# Fitting a nanobody to an ABM domain-containing protein

The target, an ABM domain-containing protein: MMAAPAAITVVARWQALPGRTADVLVLAAALRRQSLAEPGCLGYEVFREVDDPATILLLERYRDPVAVEAHRASPHYRELLVERILPLLAQRQVELLRA

The starting nanobody: EVQLVESGGGLVQPGGSLRLSCAASGFTSDDYEDYWVRQAPGKGLEWVATIIGKRGRIYYVDSVKGRFTISRDNAKKSLYLQMNSLRAEDTAVYYCARFDYIDSSSGNPDDGGDYRGQGTLVTVSS

Backbone model:
Amino acid sequence: MMAAPAAITVVARWQALPGRTADVLVLAAALRRQSLAEPGCLGYEVFREVDDPATILLLERYRDPVAVEAHRASPHYRELLVERILPLLAQRQVELLRA
Amino acid sequence: EVQLVESGGGLVQPGGSLRLSCAASGFTSDDYEDYWVRQAPGKGLEWVATIIGKRGRIYYVDSVKGRFTISRDNAKKSLYLQMNSLRAEDTAVYYCARFDYIDSSSGNPDDGGDYRGQGTLVTVSS
């Protein structure tokens, strides 16, 4: 079996500033919609921590590393994540998992 | 341990220039998102400029386009913000920030995430 390029799974953990979780979720919903329109985005799911309302987990899947770079270069990454979401976060951690 | 340390702030007259520097240490990844944010007195954080990824794609907030230039020197592990034609509304504490991915397949010892320095004050006043 010929191996396809390994998909990239991105696990992001965001900690919203006190009282800002709802604002972050609205923006995250918009970011998700636009990210799913990318040719290389295979999935983009957003979850809230059941016991910590300020913690948001994102599970993103991309076809390959080029697709991850395209996501980071996109207008919606800049306009939604960098410009609007990041100022509302206390912390962001992201792990890339390669097969 | 990773660190970001800003310098180069100060008092400057309108129309003047300043060059902010950000020294990065302890990072072992090869793929960063670097940016400057600022906080004016009594206001929230405003994103100013970014260099994204290995290719170094550069973006600015509209209010600084043509006046500010972000750059990165990988050999010196430094991020810069050249600020020209400064205006009173540019008065703020400026923070450099770096986003570093945790790449579990590379064996990097780095804790990934967003890092922000302590800030450097820029005051534009006549």

The site has a helical part, including target R72, Y77 and L86, and a strand part, including target R92 through R98. At the start, the binder's CDR1, CDR2 and framework W47 meet the helical part, while CDR3 runs along the strand and hydrogen-bonds to its backbone.

Numbering is sequential along each chain and follows no antibody scheme. Residues belong to the binder unless marked as the target's. All structures and effects on binding come from computation, not experiment. Each candidate is made from and compared with the parent, the best design so far.

## CDR3 and the strand

Is G112N predicted to harm or help the complex?

Result: Harm it. G112 only grazes target Q93, and with asparagine there the model finds no reliable pose. The loop may need glycine's small size or backbone freedom.

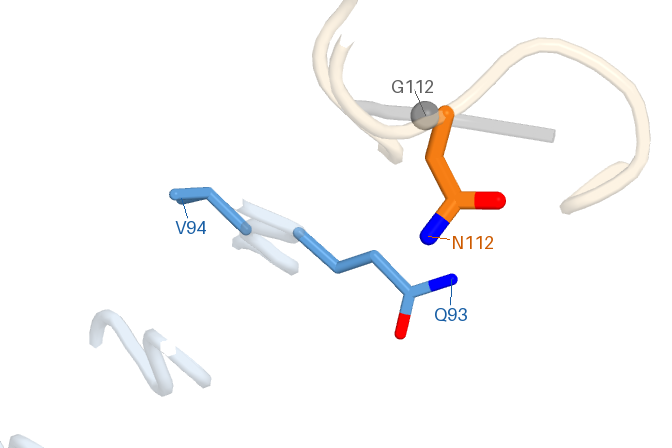
G112N beside target Q93 and V94, with the old side chain gray, the new one orange and target residues blue. Dashes in these pictures mark polar contacts in a single prediction; a bond that most other predictions lack is treated as absent in the text.

Where does the candidate with F99L and S105G stand against the parent in predicted binding?

Result: About level, and it is not kept. L99 rests against target R92 and V94 as F99 does. G105 gives up serine's hydrogen bond and packing with target R98. Elsewhere, D114 loses its salt bridge to target R92 and framework L45 reaches target P87, so gains and losses may cancel.

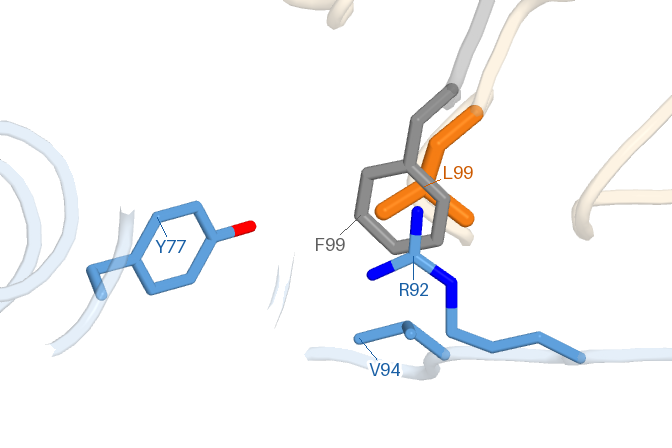
F99L with target Y77, R92 and V94.

## CDR1 and the helical face

Should the E33F candidate bind worse than the parent?

Result: Yes, far worse by prediction. E33 lies against target R72 and Y77 and hydrogen-bonds to the tyrosine, whereas the F33 candidate has no dependable pose. A bulky nonpolar ring probably suits these polar neighbors poorly.

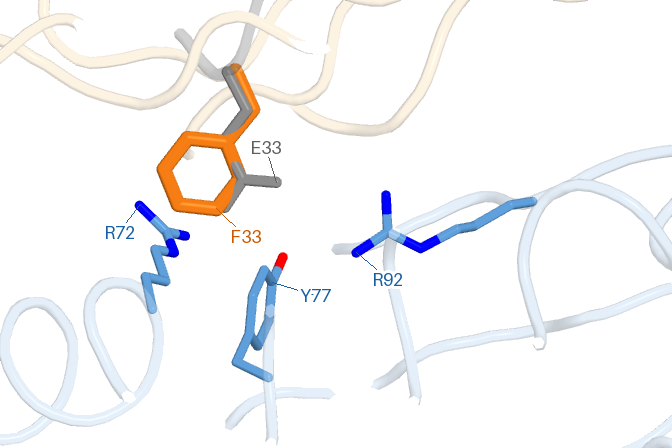
E33F with target R72, Y77 and R92.

## The ends of the strand

Which label fits the predicted effect of S105Q: beneficial, detrimental or neutral?

Result: Neutral, and serine stays. Glutamine at this CDR3 position reproduces the hydrogen bond and packing with target R98, though I102 stops packing against target V94. Either polar side chain appears adequate.

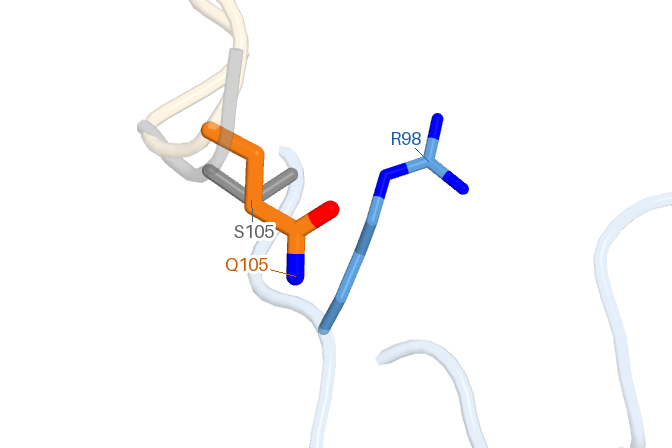
S105Q beside target R98.

Could G113Q with D114Y cost the binder some grip?

Result: Yes, the predicted grip loosens. In the parent's CDR3, G113 brushes target R92 and Q93, while D114 holds that arginine through packing, a backbone hydrogen bond and a salt bridge. The candidate cannot be placed with confidence. Losing the negative charge or crowding position 113 could be responsible.

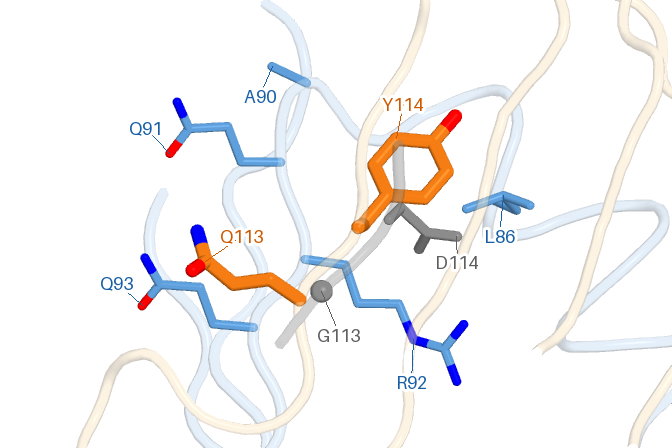
G113Q and D114Y with target L86, A90, Q91, R92 and Q93.

## Across the helices and strand

How does the candidate with R57F and F99Y stack up against the parent?

Result: Behind it in predicted binding. R57 in CDR2 touches target A73, and F99 in CDR3 touches target R92 and V94. After the edits the pose is uncertain. The added hydroxyl may be unwelcome beside the valine, but its effect cannot be separated from that of R57F.

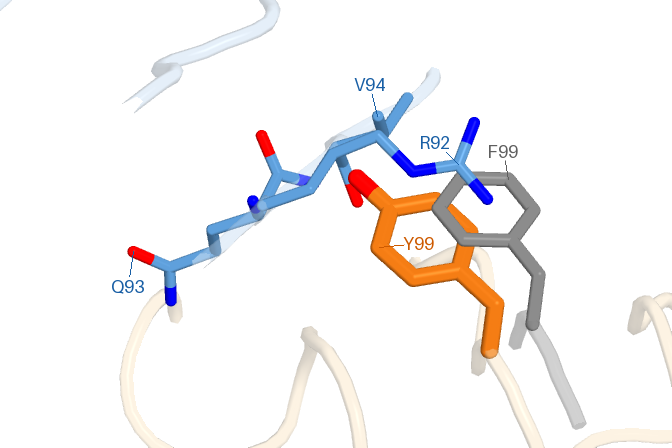
F99Y with target R92, Q93 and V94.

Are E33F and Y59W together expected to harm or help the complex?

Result: Harm it greatly. No reliable pose remains to replace the contacts of E33 with target R72 and Y77, or of CDR2's Y59 with target R78. E33F alone causes a large decline, so this says little about tryptophan beyond its failure to rescue the design.

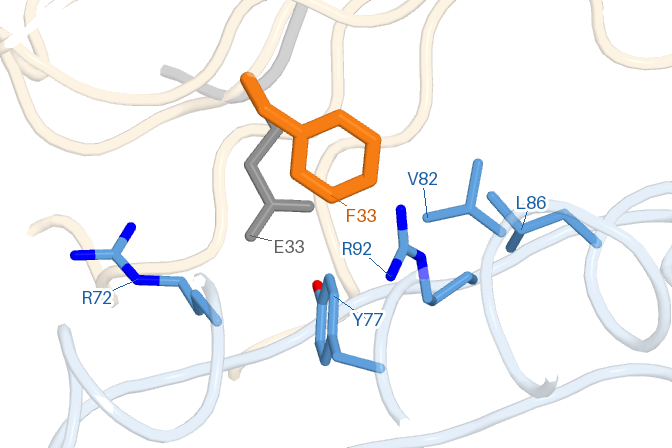
E33F, laid onto the parent's pose, with target R72, Y77, V82, L86 and R92.

## CDR3 and CDR2

Where does P109R leave predicted binding relative to the parent?

Result: Ahead, and this candidate becomes the parent. Neither proline nor arginine at this CDR3 position touches the target consistently, and I102 loses its packing against target V94. The contacts do not explain the gain.

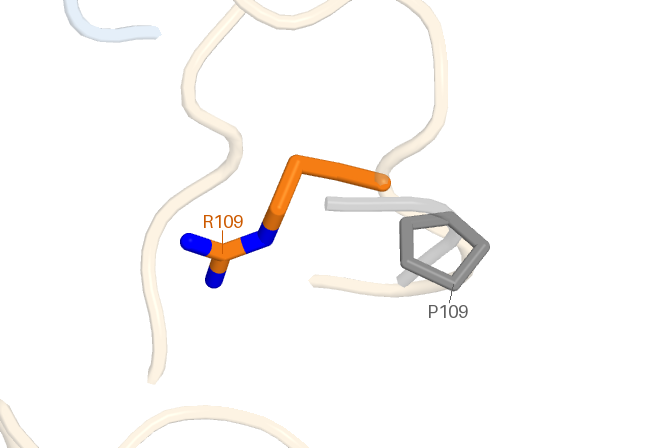
P109R, with no target residue near enough to draw.

Is the candidate with R57I and Y101I expected to bind worse than the parent?

Result: Yes, worse. Position 57 shifts from target E69 to target A73. I101 keeps tyrosine's contacts with target V94 and L96 but no longer reaches target R72. E33 and Y35 gain polar contacts with target R92, while W47 loses a hydrogen bond to target E83. An aromatic ring can lie favorably against arginine, so its removal may matter, though this pair does not isolate it.

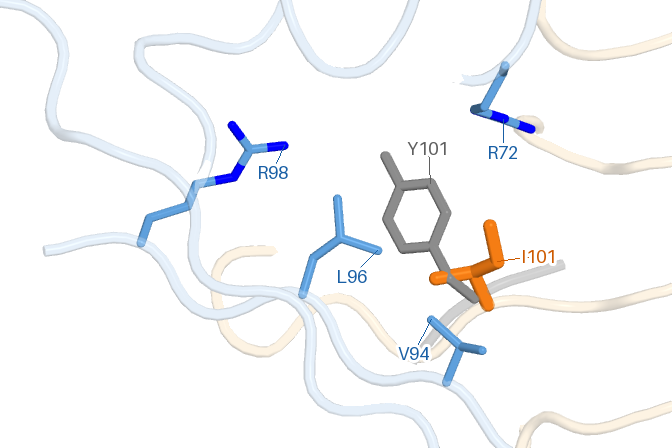
Y101I with target R72, V94, L96 and R98.

Is the predicted effect of F99L with D110G beneficial, detrimental or neutral?

Result: Beneficial, and both edits carry forward. L99 retains the packing against target R92 and V94, and position 110 has no lasting contact before or after. Nearby, G112 gains a backbone hydrogen bond with target V94, and D114 regains one with target R92. Since F99L belongs to an earlier neutral pair, glycine may be letting the loop settle along the strand, but neither edit is tested alone.

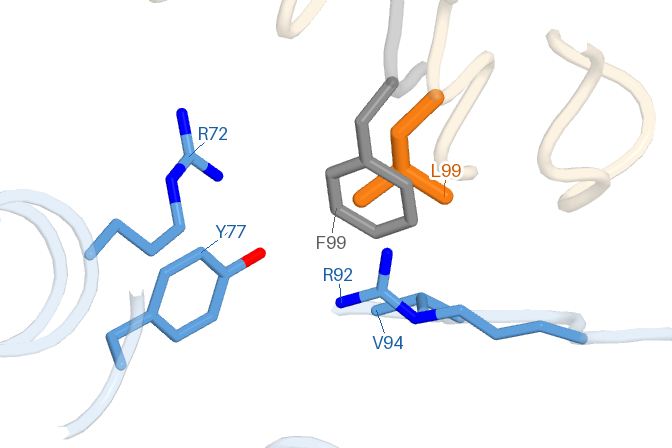
F99L with target R72, Y77, R92 and V94.

Could I102P with S104L loosen the binder's hold?

Result: No, the predicted hold tightens greatly, and both edits join the parent. I102 has backbone hydrogen bonds with target V94 and L96 and touches target E95; P102 instead packs across that whole stretch. S104 hydrogen-bonds to the backbone of target L96, whereas L104 nestles among target I8, L96, L97 and R98. Burying this largely nonpolar patch plausibly outweighs the lost hydrogen bonds, though the credit belongs to the pair. D31 and E33 also gain salt bridges with target R72 and R92, respectively.

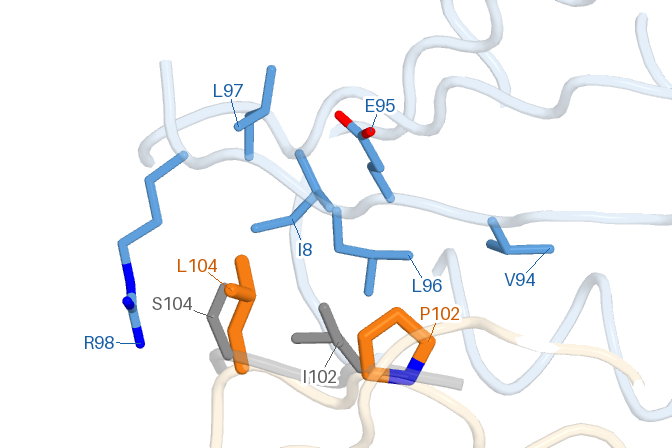
I102P and S104L, with the earlier binder laid onto the new pose, beside target I8 and V94 through R98.

How does the candidate with R57F and L99Q compare with the parent?

Result: Far behind in predicted binding. F57 keeps contact with target A73, adds target E69 and removes a positive charge near target R72. Q99 keeps leucine's contact with target V94 and adds packing and a hydrogen bond to the backbone of target R92. However, P102 stops packing against target V94 and L96. A polar group at 99 may unsettle this nonpolar region, consistent with F99Y, but both candidates also carry R57F.

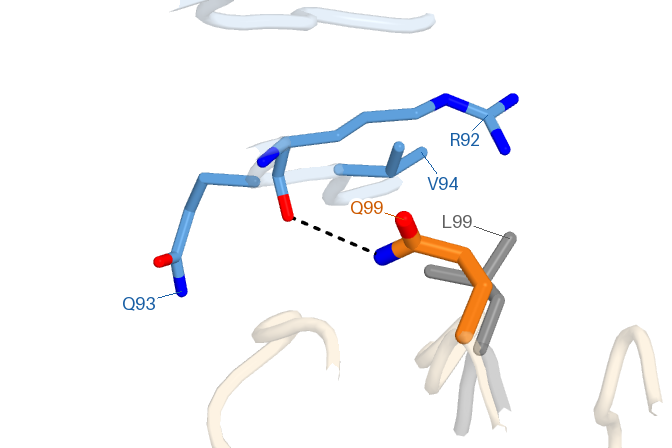
L99Q with target R92, Q93 and V94.

## Backbone pairing late in CDR3

Does the model find G112Y harmful or helpful?

Result: Harmful. The backbone hydrogen bond with target V94 survives, but D111 loses its hydrogen bond to target Q93 and D114 its salt bridge to target R92. Although Y101 and R109 gain packing, accommodating the ring seems to disturb its neighbors.

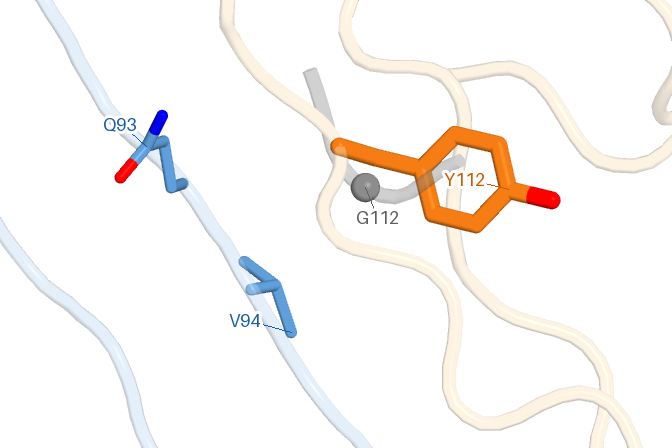
G112Y with target Q93 and V94.

Where does the G113S candidate stand in predicted binding?

Result: Level with the parent, which is retained. Serine turns a glancing contact with target Q93 into a hydrogen bond, while D114 loses its salt bridge to target R92. One may offset the other.

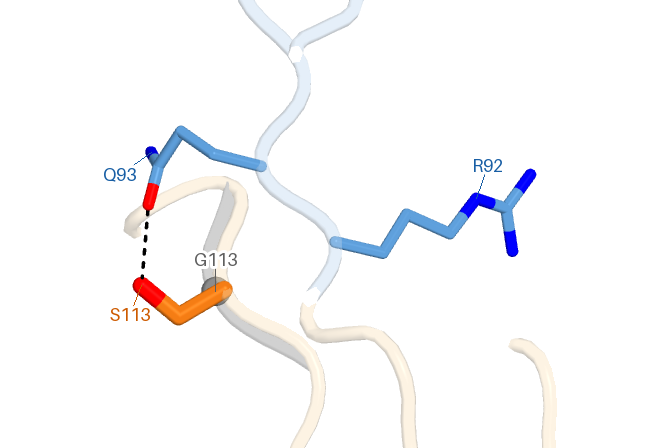
G113S with target R92 and Q93.

Should R57N with G112S bind worse than the parent?

Result: Yes, the prediction is far worse. The shorter N57 loses arginine's contact with target A73. S112 preserves the backbone bond with target V94, but P102 slips from target E95 and L104 from target I8. This fits a preference for glycine at 112, although R57N may contribute.

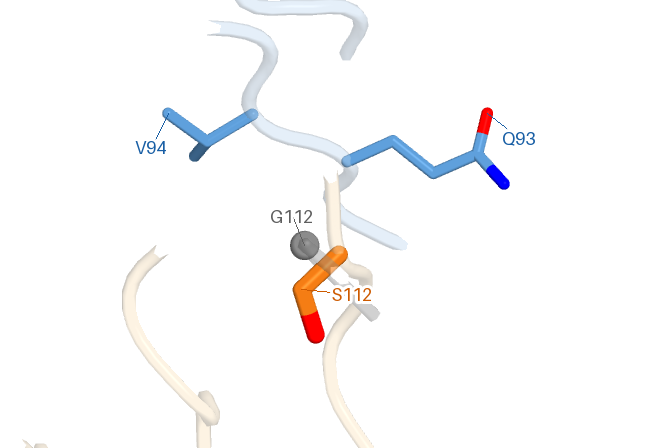
G112S with target Q93 and V94.

## Packing across both parts of the site

Which label suits Y35F with P102L in the model: beneficial, detrimental or neutral?

Result: Strongly detrimental. In the parent, Y35 of CDR1 leans on target L86 and P102 covers target V94 through L96. The candidate has no trustworthy pose. Proline's compact, rigid ring may shape CDR3, but the missing hydroxyl at 35 could also matter.

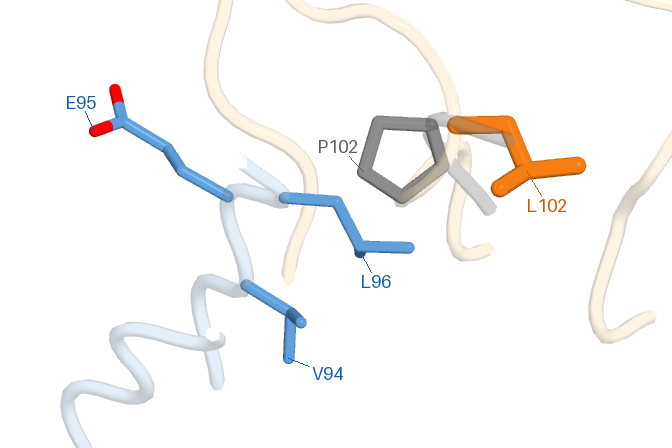
P102L with target V94, E95 and L96.

Could Y101I cost the binder some of its grip?

Result: Yes, the predicted grip loosens sharply. Isoleucine keeps tyrosine's contact with target L96 but loses target R72, and E33 also stops packing against that arginine. This single edit supports the inference that the long aromatic side chain ties helix and strand together.

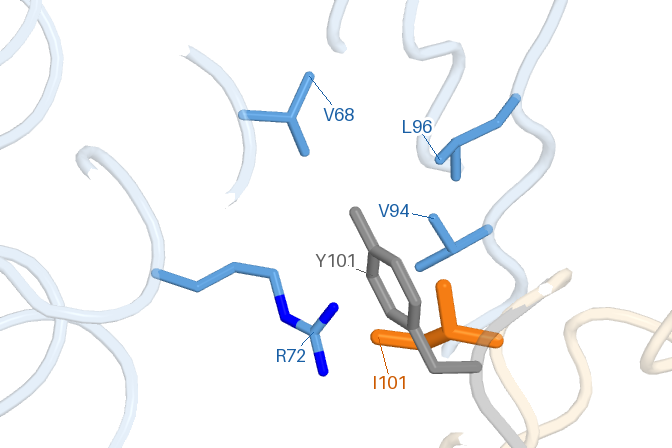
Y101I with target V68, R72, V94 and L96.

## The whole interface

The best design carries F99L, I102P, S104L, P109R and D110G. It has a confident modelled interface and is predicted to bind far better than the start.

Its sequence: EVQLVESGGGLVQPGGSLRLSCAASGFTSDDYEDYWVRQAPGKGLEWVATIIGKRGRIYYVDSVKGRFTISRDNAKKSLYLQMNSLRAEDTAVYYCARLDYPDLSSGNRGDGGDYRGQGTLVTVSS

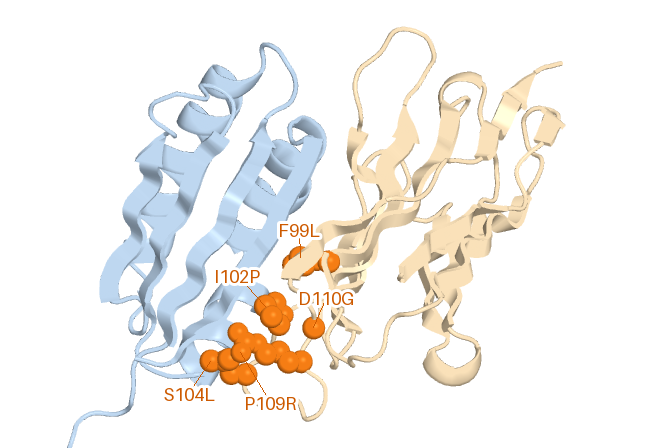
The final complex, with the target pale blue, the binder pale orange and side chains that differ from the start as orange spheres.

Along the strand, the predictions favor nonpolar packing: leucine at 99 against target V94, proline at 102 across target V94 through L96, and leucine at 104 reaching target I8 and L97. Glycine at 112 and aspartate at 114 pair with the strand's backbone, and the aspartate also meets the charge of target R92. R109, which finally hydrogen-bonds to the backbone of target L96, and G110 belong to the favored loop for less certain reasons.

Toward the helices, the predictions favor glutamate at 33 among target R72, Y77 and R92, and tyrosine at 101 spanning target R72 and L96. Positions 105 and 113 tolerate some change without gain.

The predictions disfavor phenylalanine at 33, isoleucine at 101 and replacing glycine at 112. Paired edits also suggest caution with polar groups at 99 and with replacing R57, P102 or D114.